# Designing a minibinder for ribosomal protein uL11

The target is large ribosomal subunit protein uL11 from Brachyspira hyodysenteriae.

Target sequence: MAKKVVGIVKVRIPGGEATPAPPLGPALGQKQIQIAAFVKDFNAKTSKMKGQLLNTYITVYEDKTYTFVTKGTSTSTLIKKKLGIEKGSGEPNKTKVATINQKQLEEIAQEKMAYMSANDIEAAKKIVAGTARAMGIKVE

Starting binder: DEELMEELEINIEMGEMLVIKLLSGSKVSKVDLDNLEETLKTIFRLLKELGIKKDSDEYIEGMVIQKYYDELKEEYENQ

Predicted complex (target, then binder):
Amino acid sequence: MAKKVVGIVKVRIPGGEATPAPPLGPALGQKQIQIAAFVKDFNAKTSKMKGQLLNTYITVYEDKTYTFVTKGTSTSTLIKKKLGIEKGSGEPNKTKVATINQKQLEEIAQEKMAYMSANDIEAAKKIVAGTARAMGIKVE
Amino acid sequence: DEELMEELEINIEMGEMLVIKLLSGSKVSKVDLDNLEETLKTIFRLLKELGIKKDSDEYIEGMVIQKYYDELKEEYENQ
């Protein structure tokens, strides 16, 4: 059966340090989400982000399942950093000679997945590759 | 506006997550497709409100999400 969205919860959660205590527990409890499962999943994915307060958007579905994303480094920025193209906003003059390989795509995709409740690395690589191509970067 | 920019960044990440989720399944979920459509509407509304140019990184990321949405919608209609 198709899942319907019943709500979106916006919370700020310390990376790797989510707890079922307020404000998170009550916010999720009102939507009948399995709080312990969320805390475990969130802390596992954000364990390298301790000391950061992460703006987190949790989508709640009719069957009480959820997805989430946290504010992270954009795909375009990750591509530029991986390739050494740090002339970011306003200076897109090096795209014609840059090439990204499959290992670099995988590394970027793994990093992006840490900011979201996604688990398919091959699908994530497709997004990264598509963004690289749209930036004028050759994908090997 | 820093608040609007942060909202744009989050919605781009939400759009990317939804595309990844949809690409992962054997069938395209209508709920996820509908949510992706709403996320795209929000992305392009914010791009317009912020005056972000079509050659910017943010606009490019939005267009990539739109491209995958169009492909997934076609796949949904054919399954």

All structures and binding effects here are a model's predictions, not measurements.

## The binder's first helix and its neighbors

Does E13R+E49K+Y68F hurt the starting binder's predicted binding?

Result: No, it is predicted to help, and this candidate becomes the incumbent, the best design so far. The binder's Glu13 touched target Lys71 and hydrogen-bonded to the Gly72 backbone. The longer Arg13 bonds to the target backbone at Thr70, Gly72 and Thr73 and packs against Val69, Tyr115 and Met116. That reach may explain the gain, though no substitution is isolated. Binder Lys49 makes no steady contact, and Phe68 keeps tyrosine's packing without its hydrogen bond.

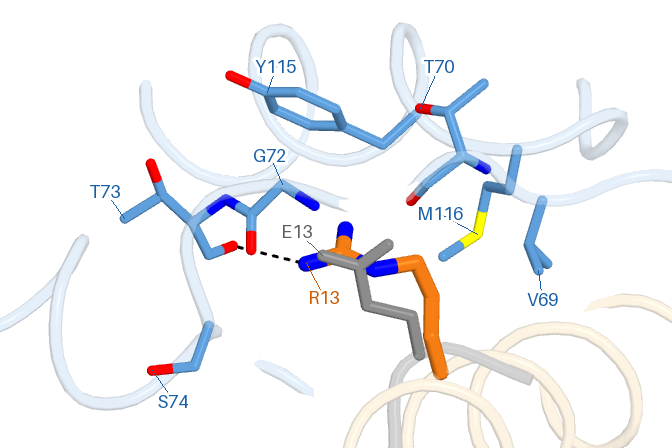
E13R near target Thr70, Gly72 and Tyr115, with the old side chain gray, the new one orange and target residues blue. Only one of the repeated predictions is pictured each time, with dashes for its possible hydrogen bonds; the discussion ignores those that don't recur across predictions.

Which should bind more tightly, E6S+I20L+E61D or the incumbent?

Result: The incumbent, by a wide predicted margin. Binder Ser6 loses glutamate's hydrogen bond to target Tyr57, Asp61 no longer bonds to the backbone of target Thr75 and Ser76, and Leu20 trades target Ala118 for Met116. The shortened polar side chains may lack the necessary reach.

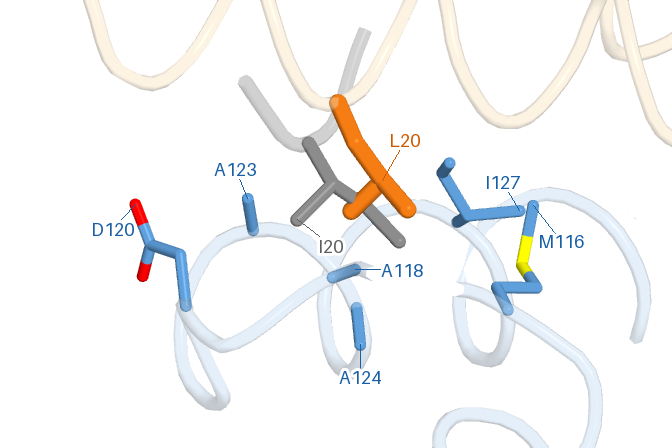
I20L among target Met116, Ala123, Ala124 and Ile127.

Before ordering R13V+L23D, should we expect better or worse binding?

Result: Worse; predicted binding drops. Binder Val13 retains only target Val69, having no side-chain donors for the nearby backbone. Binder Asp23 gains a salt bridge to target Lys126, apparently too little compensation.

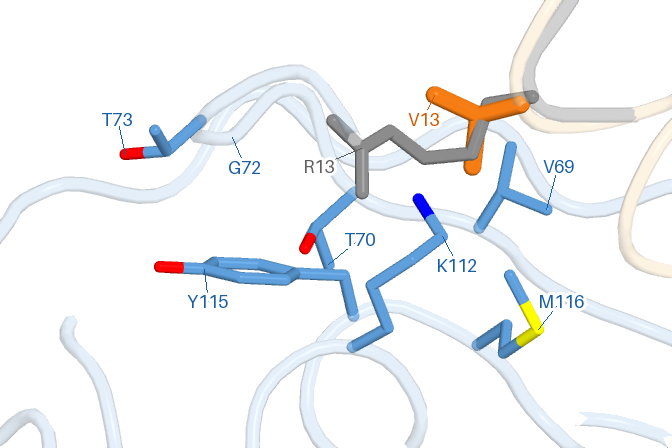
R13V near target Val69, Gly72 and Tyr115.

Is I10R+N35Q expected to keep, gain or lose binding?

Result: It is likely to lose binding. Binder Ile10 packed against target Tyr57, Val69 and Lys71, whereas Arg10 keeps only Tyr57, perhaps because its charge suits this partly hydrophobic, lysine-flanked spot poorly. Binder Gln35 adds a hydrogen bond to the target's Lys3 backbone.

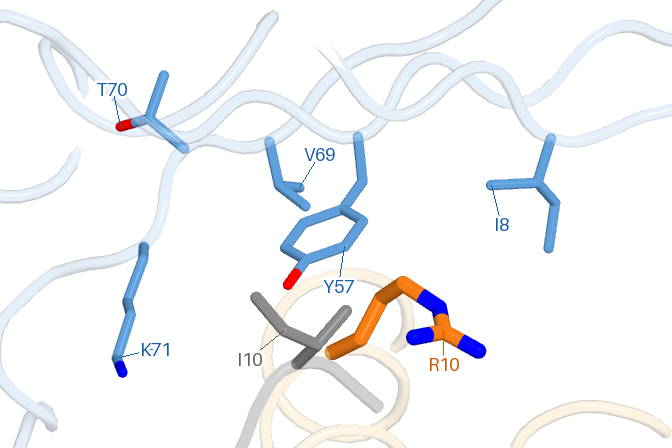
I10R beside target Tyr57, Val69 and Lys71.

Would you expect M17N+K73V to help the binder engage the target?

Result: Yes, it should help, and it becomes the incumbent. Binder Met17 only packed, against target Thr67, Val69 and Met116. Asn17 gives up Thr67 but hydrogen-bonds to Ser117 and the Ala118 backbone, so a small amide seems to suit this loop. Binder Val73 makes no steady contact, though an indirect contribution remains possible.

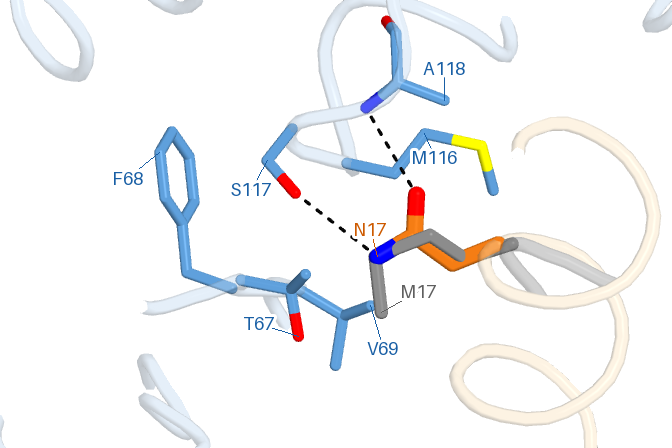
M17N beside target Met116, Ser117 and Ala118.

Does R13A+N17F+S29K weaken predicted binding?

Result: Yes, it is predicted to hurt badly. Binder Ala13 barely reaches the target, and Phe17 packs against target Thr67, Val69, Met116 and Ala118 without asparagine's hydrogen bonds. Added bulk seems a poor replacement for the lost contacts. Binder position 29 stays out of contact.

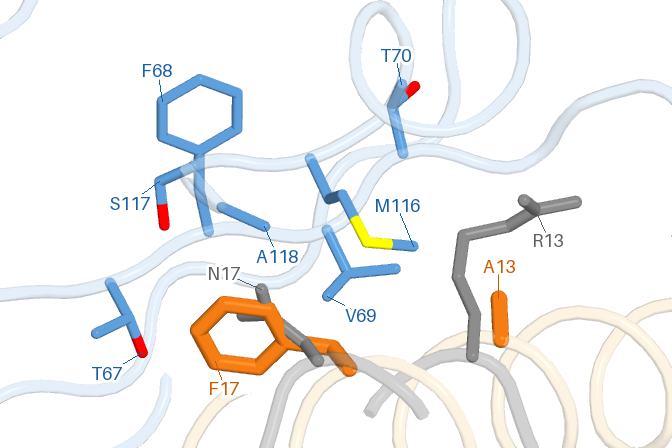
N17F and R13A near target Val69, Met116 and Ser117.

## The third helix and the first helix's anchors

Compare D57R+E61V+F68H with the incumbent: which should bind more tightly?

Result: The incumbent, by far; the candidate has no reliable predicted placement. In the incumbent, binder Asp57 pairs with target Lys80, Glu61 hydrogen-bonds to Thr75 and Ser76, and Phe68 rests on Lys126 and Ile127. Reversing a charge, removing acceptors and making the ring polar could each contribute.

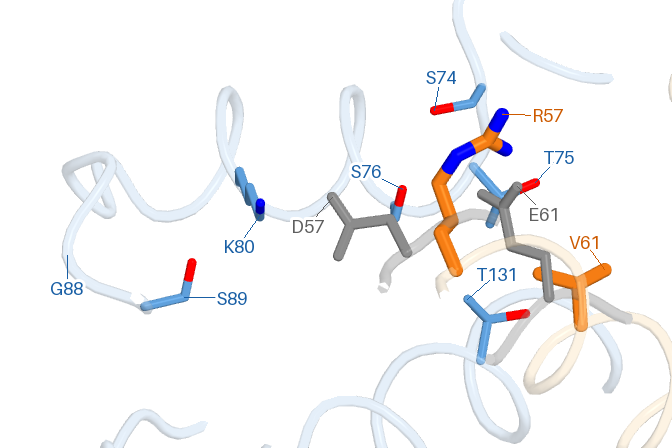
D57R and E61V near target Thr75, Ser76 and Lys80.

If we order R13E+N17M, should we expect better or worse binding?

Result: Worse, by prediction. Restoring these starting residues forfeits the target's Tyr115 contact and its hydrogen bonds at Thr70, Thr73, Ser117 and Ala118. Together, then, binder Arg13 and Asn17 outperform the original pair.

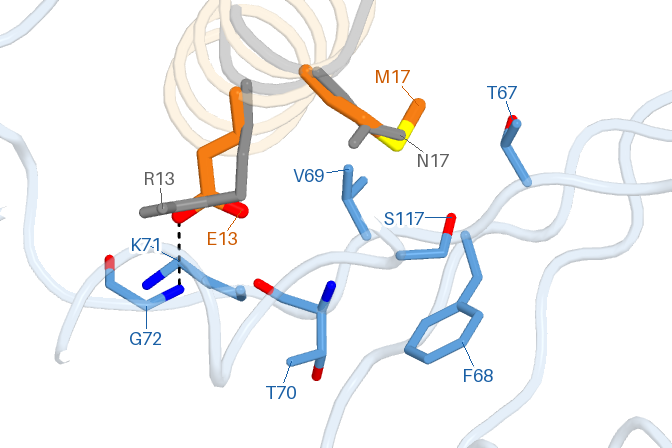
R13E and N17M near target Val69, Gly72 and Ser117.

Should E6Q+D55N+D57N keep, gain or lose binding?

Result: It is likely to lose a great deal. Binder Glu6 hydrogen-bonded to target Asn55 and Tyr57 and paired with Lys71, which Gln6 only grazes. Binder Asn57 hydrogen-bonds to target Ser76 and Lys80 but cannot form a salt bridge, while Asn55 loses a marginal contact. Negative charge probably matters opposite these lysines.

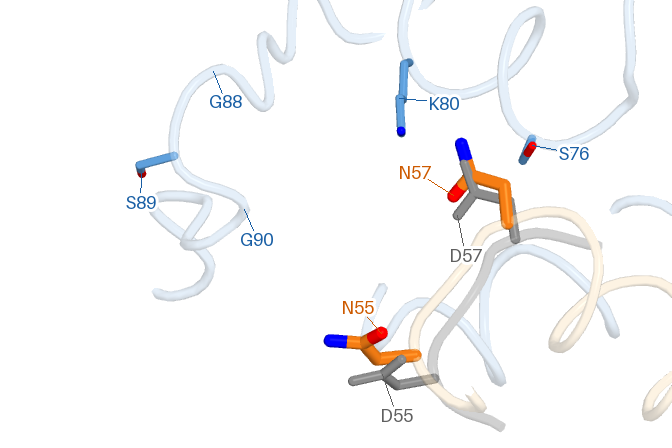
D57N and D55N near target Ser76, Lys80 and Gly90.

Would you expect G62A+E75K to improve engagement?

Result: No, predicted engagement is about the same, and the incumbent stays. Both positions lie in the binder's third helix, without steady target contact before or after.

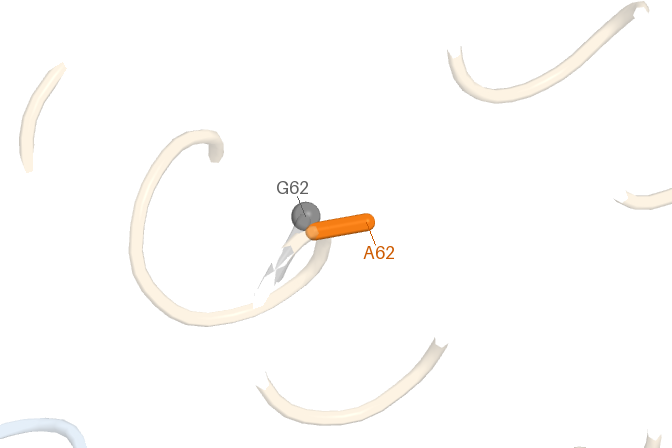
G62A, with no target residue close enough to draw.

Does E6L+D55S hurt predicted binding?

Result: Yes, predicted binding falls. Binder Leu6 still packs against target Lys71 but offers neither glutamate's salt bridge nor its hydrogen bonds. Since binder Asp55 only brushed target Gly90 before Ser55 replaced it, position 6 is the likelier cause.

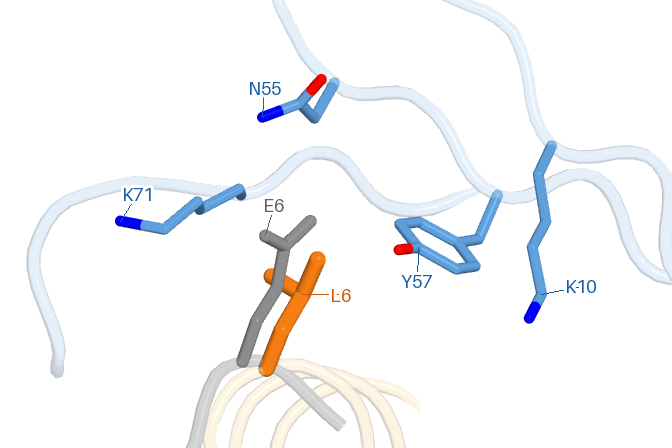
E6L beside target Asn55, Tyr57 and Lys71.

## The middle of the first helix

Between E16L+S24G and the incumbent, which should bind more tightly?

Result: The incumbent, by a large predicted margin. Binder Leu16 keeps target Ile127 but loses glutamate's salt bridge to Lys112 and hydrogen bond to Thr75. Binder Gly24 loses serine's hydrogen bond to target Asp120 and may also loosen the helix.

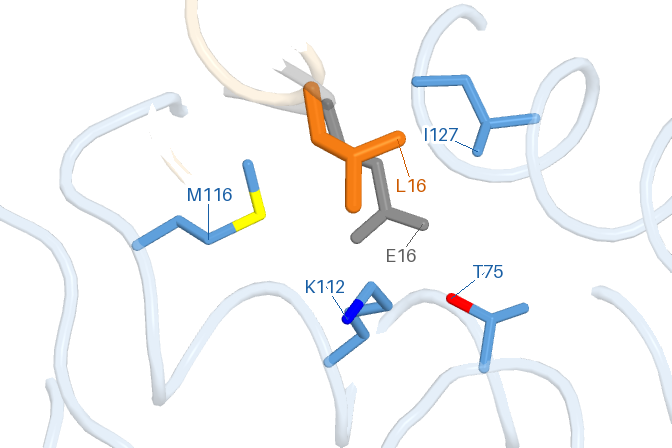
E16L among target Thr75, Lys112 and Ile127.

Would ordering E6Q+R13A+L18Y give us a better or worse predicted binder?

Result: Worse; expected binding drops. Binder Tyr18 hydrogen-bonds to target Tyr61, which leucine scarcely reached. That seems insufficient when binder Gln6 abandons the polar contacts around target Lys71 and Ala13 holds only Val69.

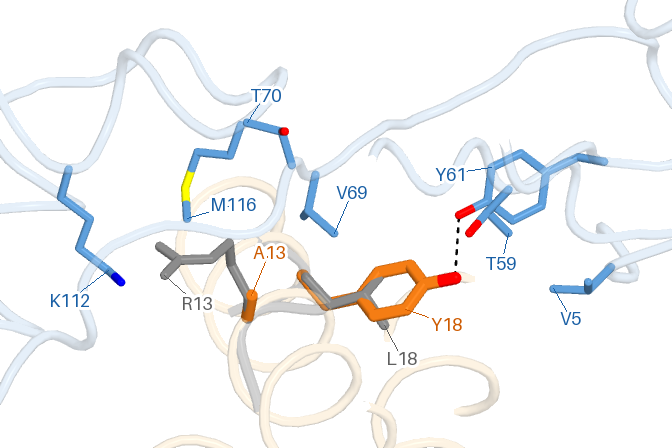
R13A and L18Y near target Val69 and Tyr61.

Is K21I+L22I+E37K+G62A expected to keep, gain or lose binding?

Result: It is likely to gain, and it becomes the incumbent. Binder Lys21 had no steady partner, whereas Ile21 packs against target Thr67 and Ala118. The other substituted residues make no steady contact, and G62A appeared earlier in a neutral pair. The added hydrophobic packing is a plausible but unproven explanation.

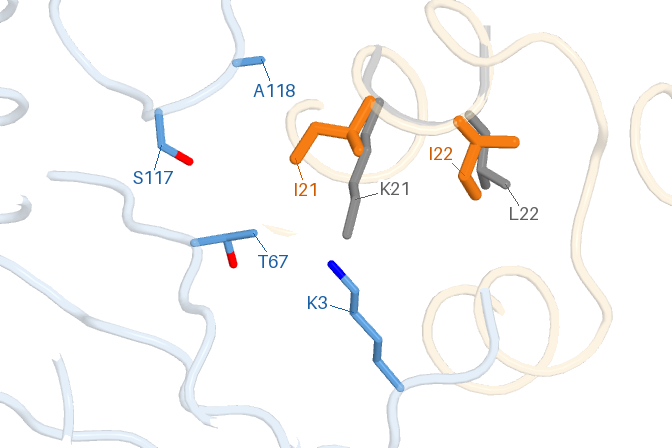
K21I and L22I, with target Thr67, Ser117 and Ala118.

Would you expect R13Q+L18K to help engagement?

Result: No, it should hinder it severely, and the model finds no dependable placement. Glutamine at binder position 13 lacks arginine's reach, and Lys18 puts a charge where leucine grazed target Tyr61. Without modelled contacts, the cause remains uncertain.

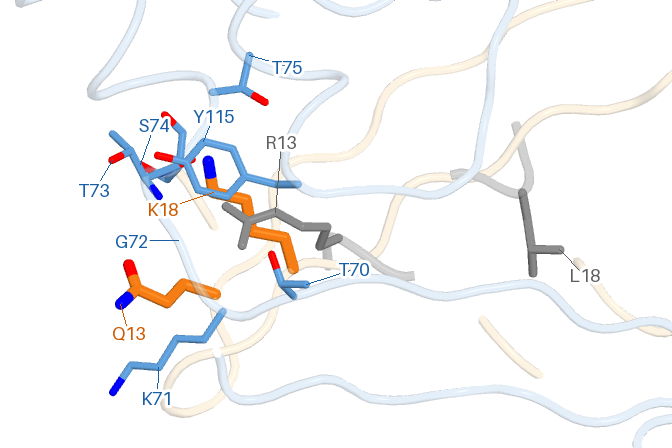
R13Q and L18K laid onto the earlier design's pose, with target Thr70, Gly72 and Tyr115.

Does R13M+M14I+I21E hurt predicted binding?

Result: No, predicted binding is essentially unchanged, and the incumbent stays. Binder Met13 loses the backbone hydrogen bonds but packs against target Val69, Thr70 and Tyr115. Binder Ile14 keeps target Val69 while losing Ile8 and Tyr57, and Glu21 keeps only Ala118. The contacts do not explain this tolerance well, though reaching Tyr115 may count for more than the hydrogen bonds.

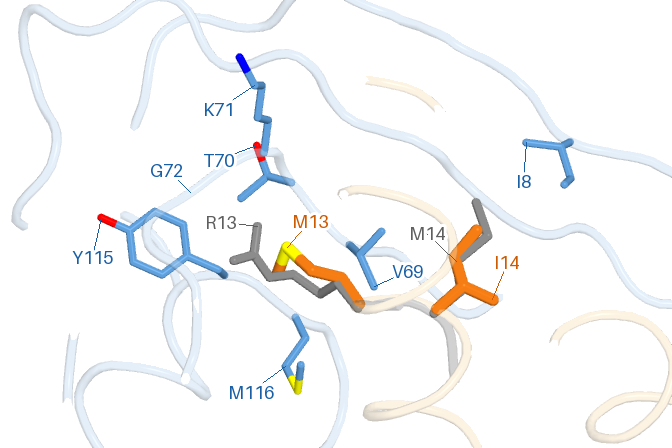
R13M and M14I near target Ile8, Val69 and Tyr115.

## The whole interface

The best design carries E13R+M17N+K21I+L22I+E37K+E49K+G62A+Y68F+K73V. Its interface is confidently modelled, and it is predicted to bind far better than the start.

Final binder: DEELMEELEINIRMGENLVIIILSGSKVSKVDLDNLKETLKTIFRLLKKLGIKKDSDEYIEAMVIQKFYDELVEEYENQ

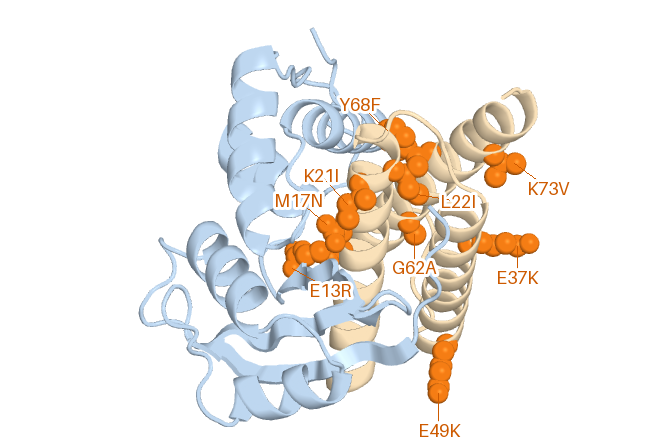
The final complex, with the target pale blue, the binder pale orange and side chains that differ from the start as orange spheres.

The predictions favor acidic binder residues facing the target's lysines: Glu6 at Lys71, Glu16 at Lys112 and Asp57 at Lys80, with Glu61 bonding to Thr75 and Ser76. They favor a long side chain at binder position 13 that reaches target Tyr115, either arginine or possibly methionine, and asparagine at 17 to bond with the target's Ser117–Ala118 loop.

Hydrophobic packing completes the modelled interface: binder Ile10 on target Tyr57 and Val69, and binder Ile20 and Phe68 around target Ile127. Binder Ile21 adds packing but appears replaceable.

Because substitutions came in groups, each preference is an inference. The predictions argue against neutralizing or shortening the interface acids, placing arginine at binder position 10, shortening position 13, or trading Asn17 for hydrophobic bulk.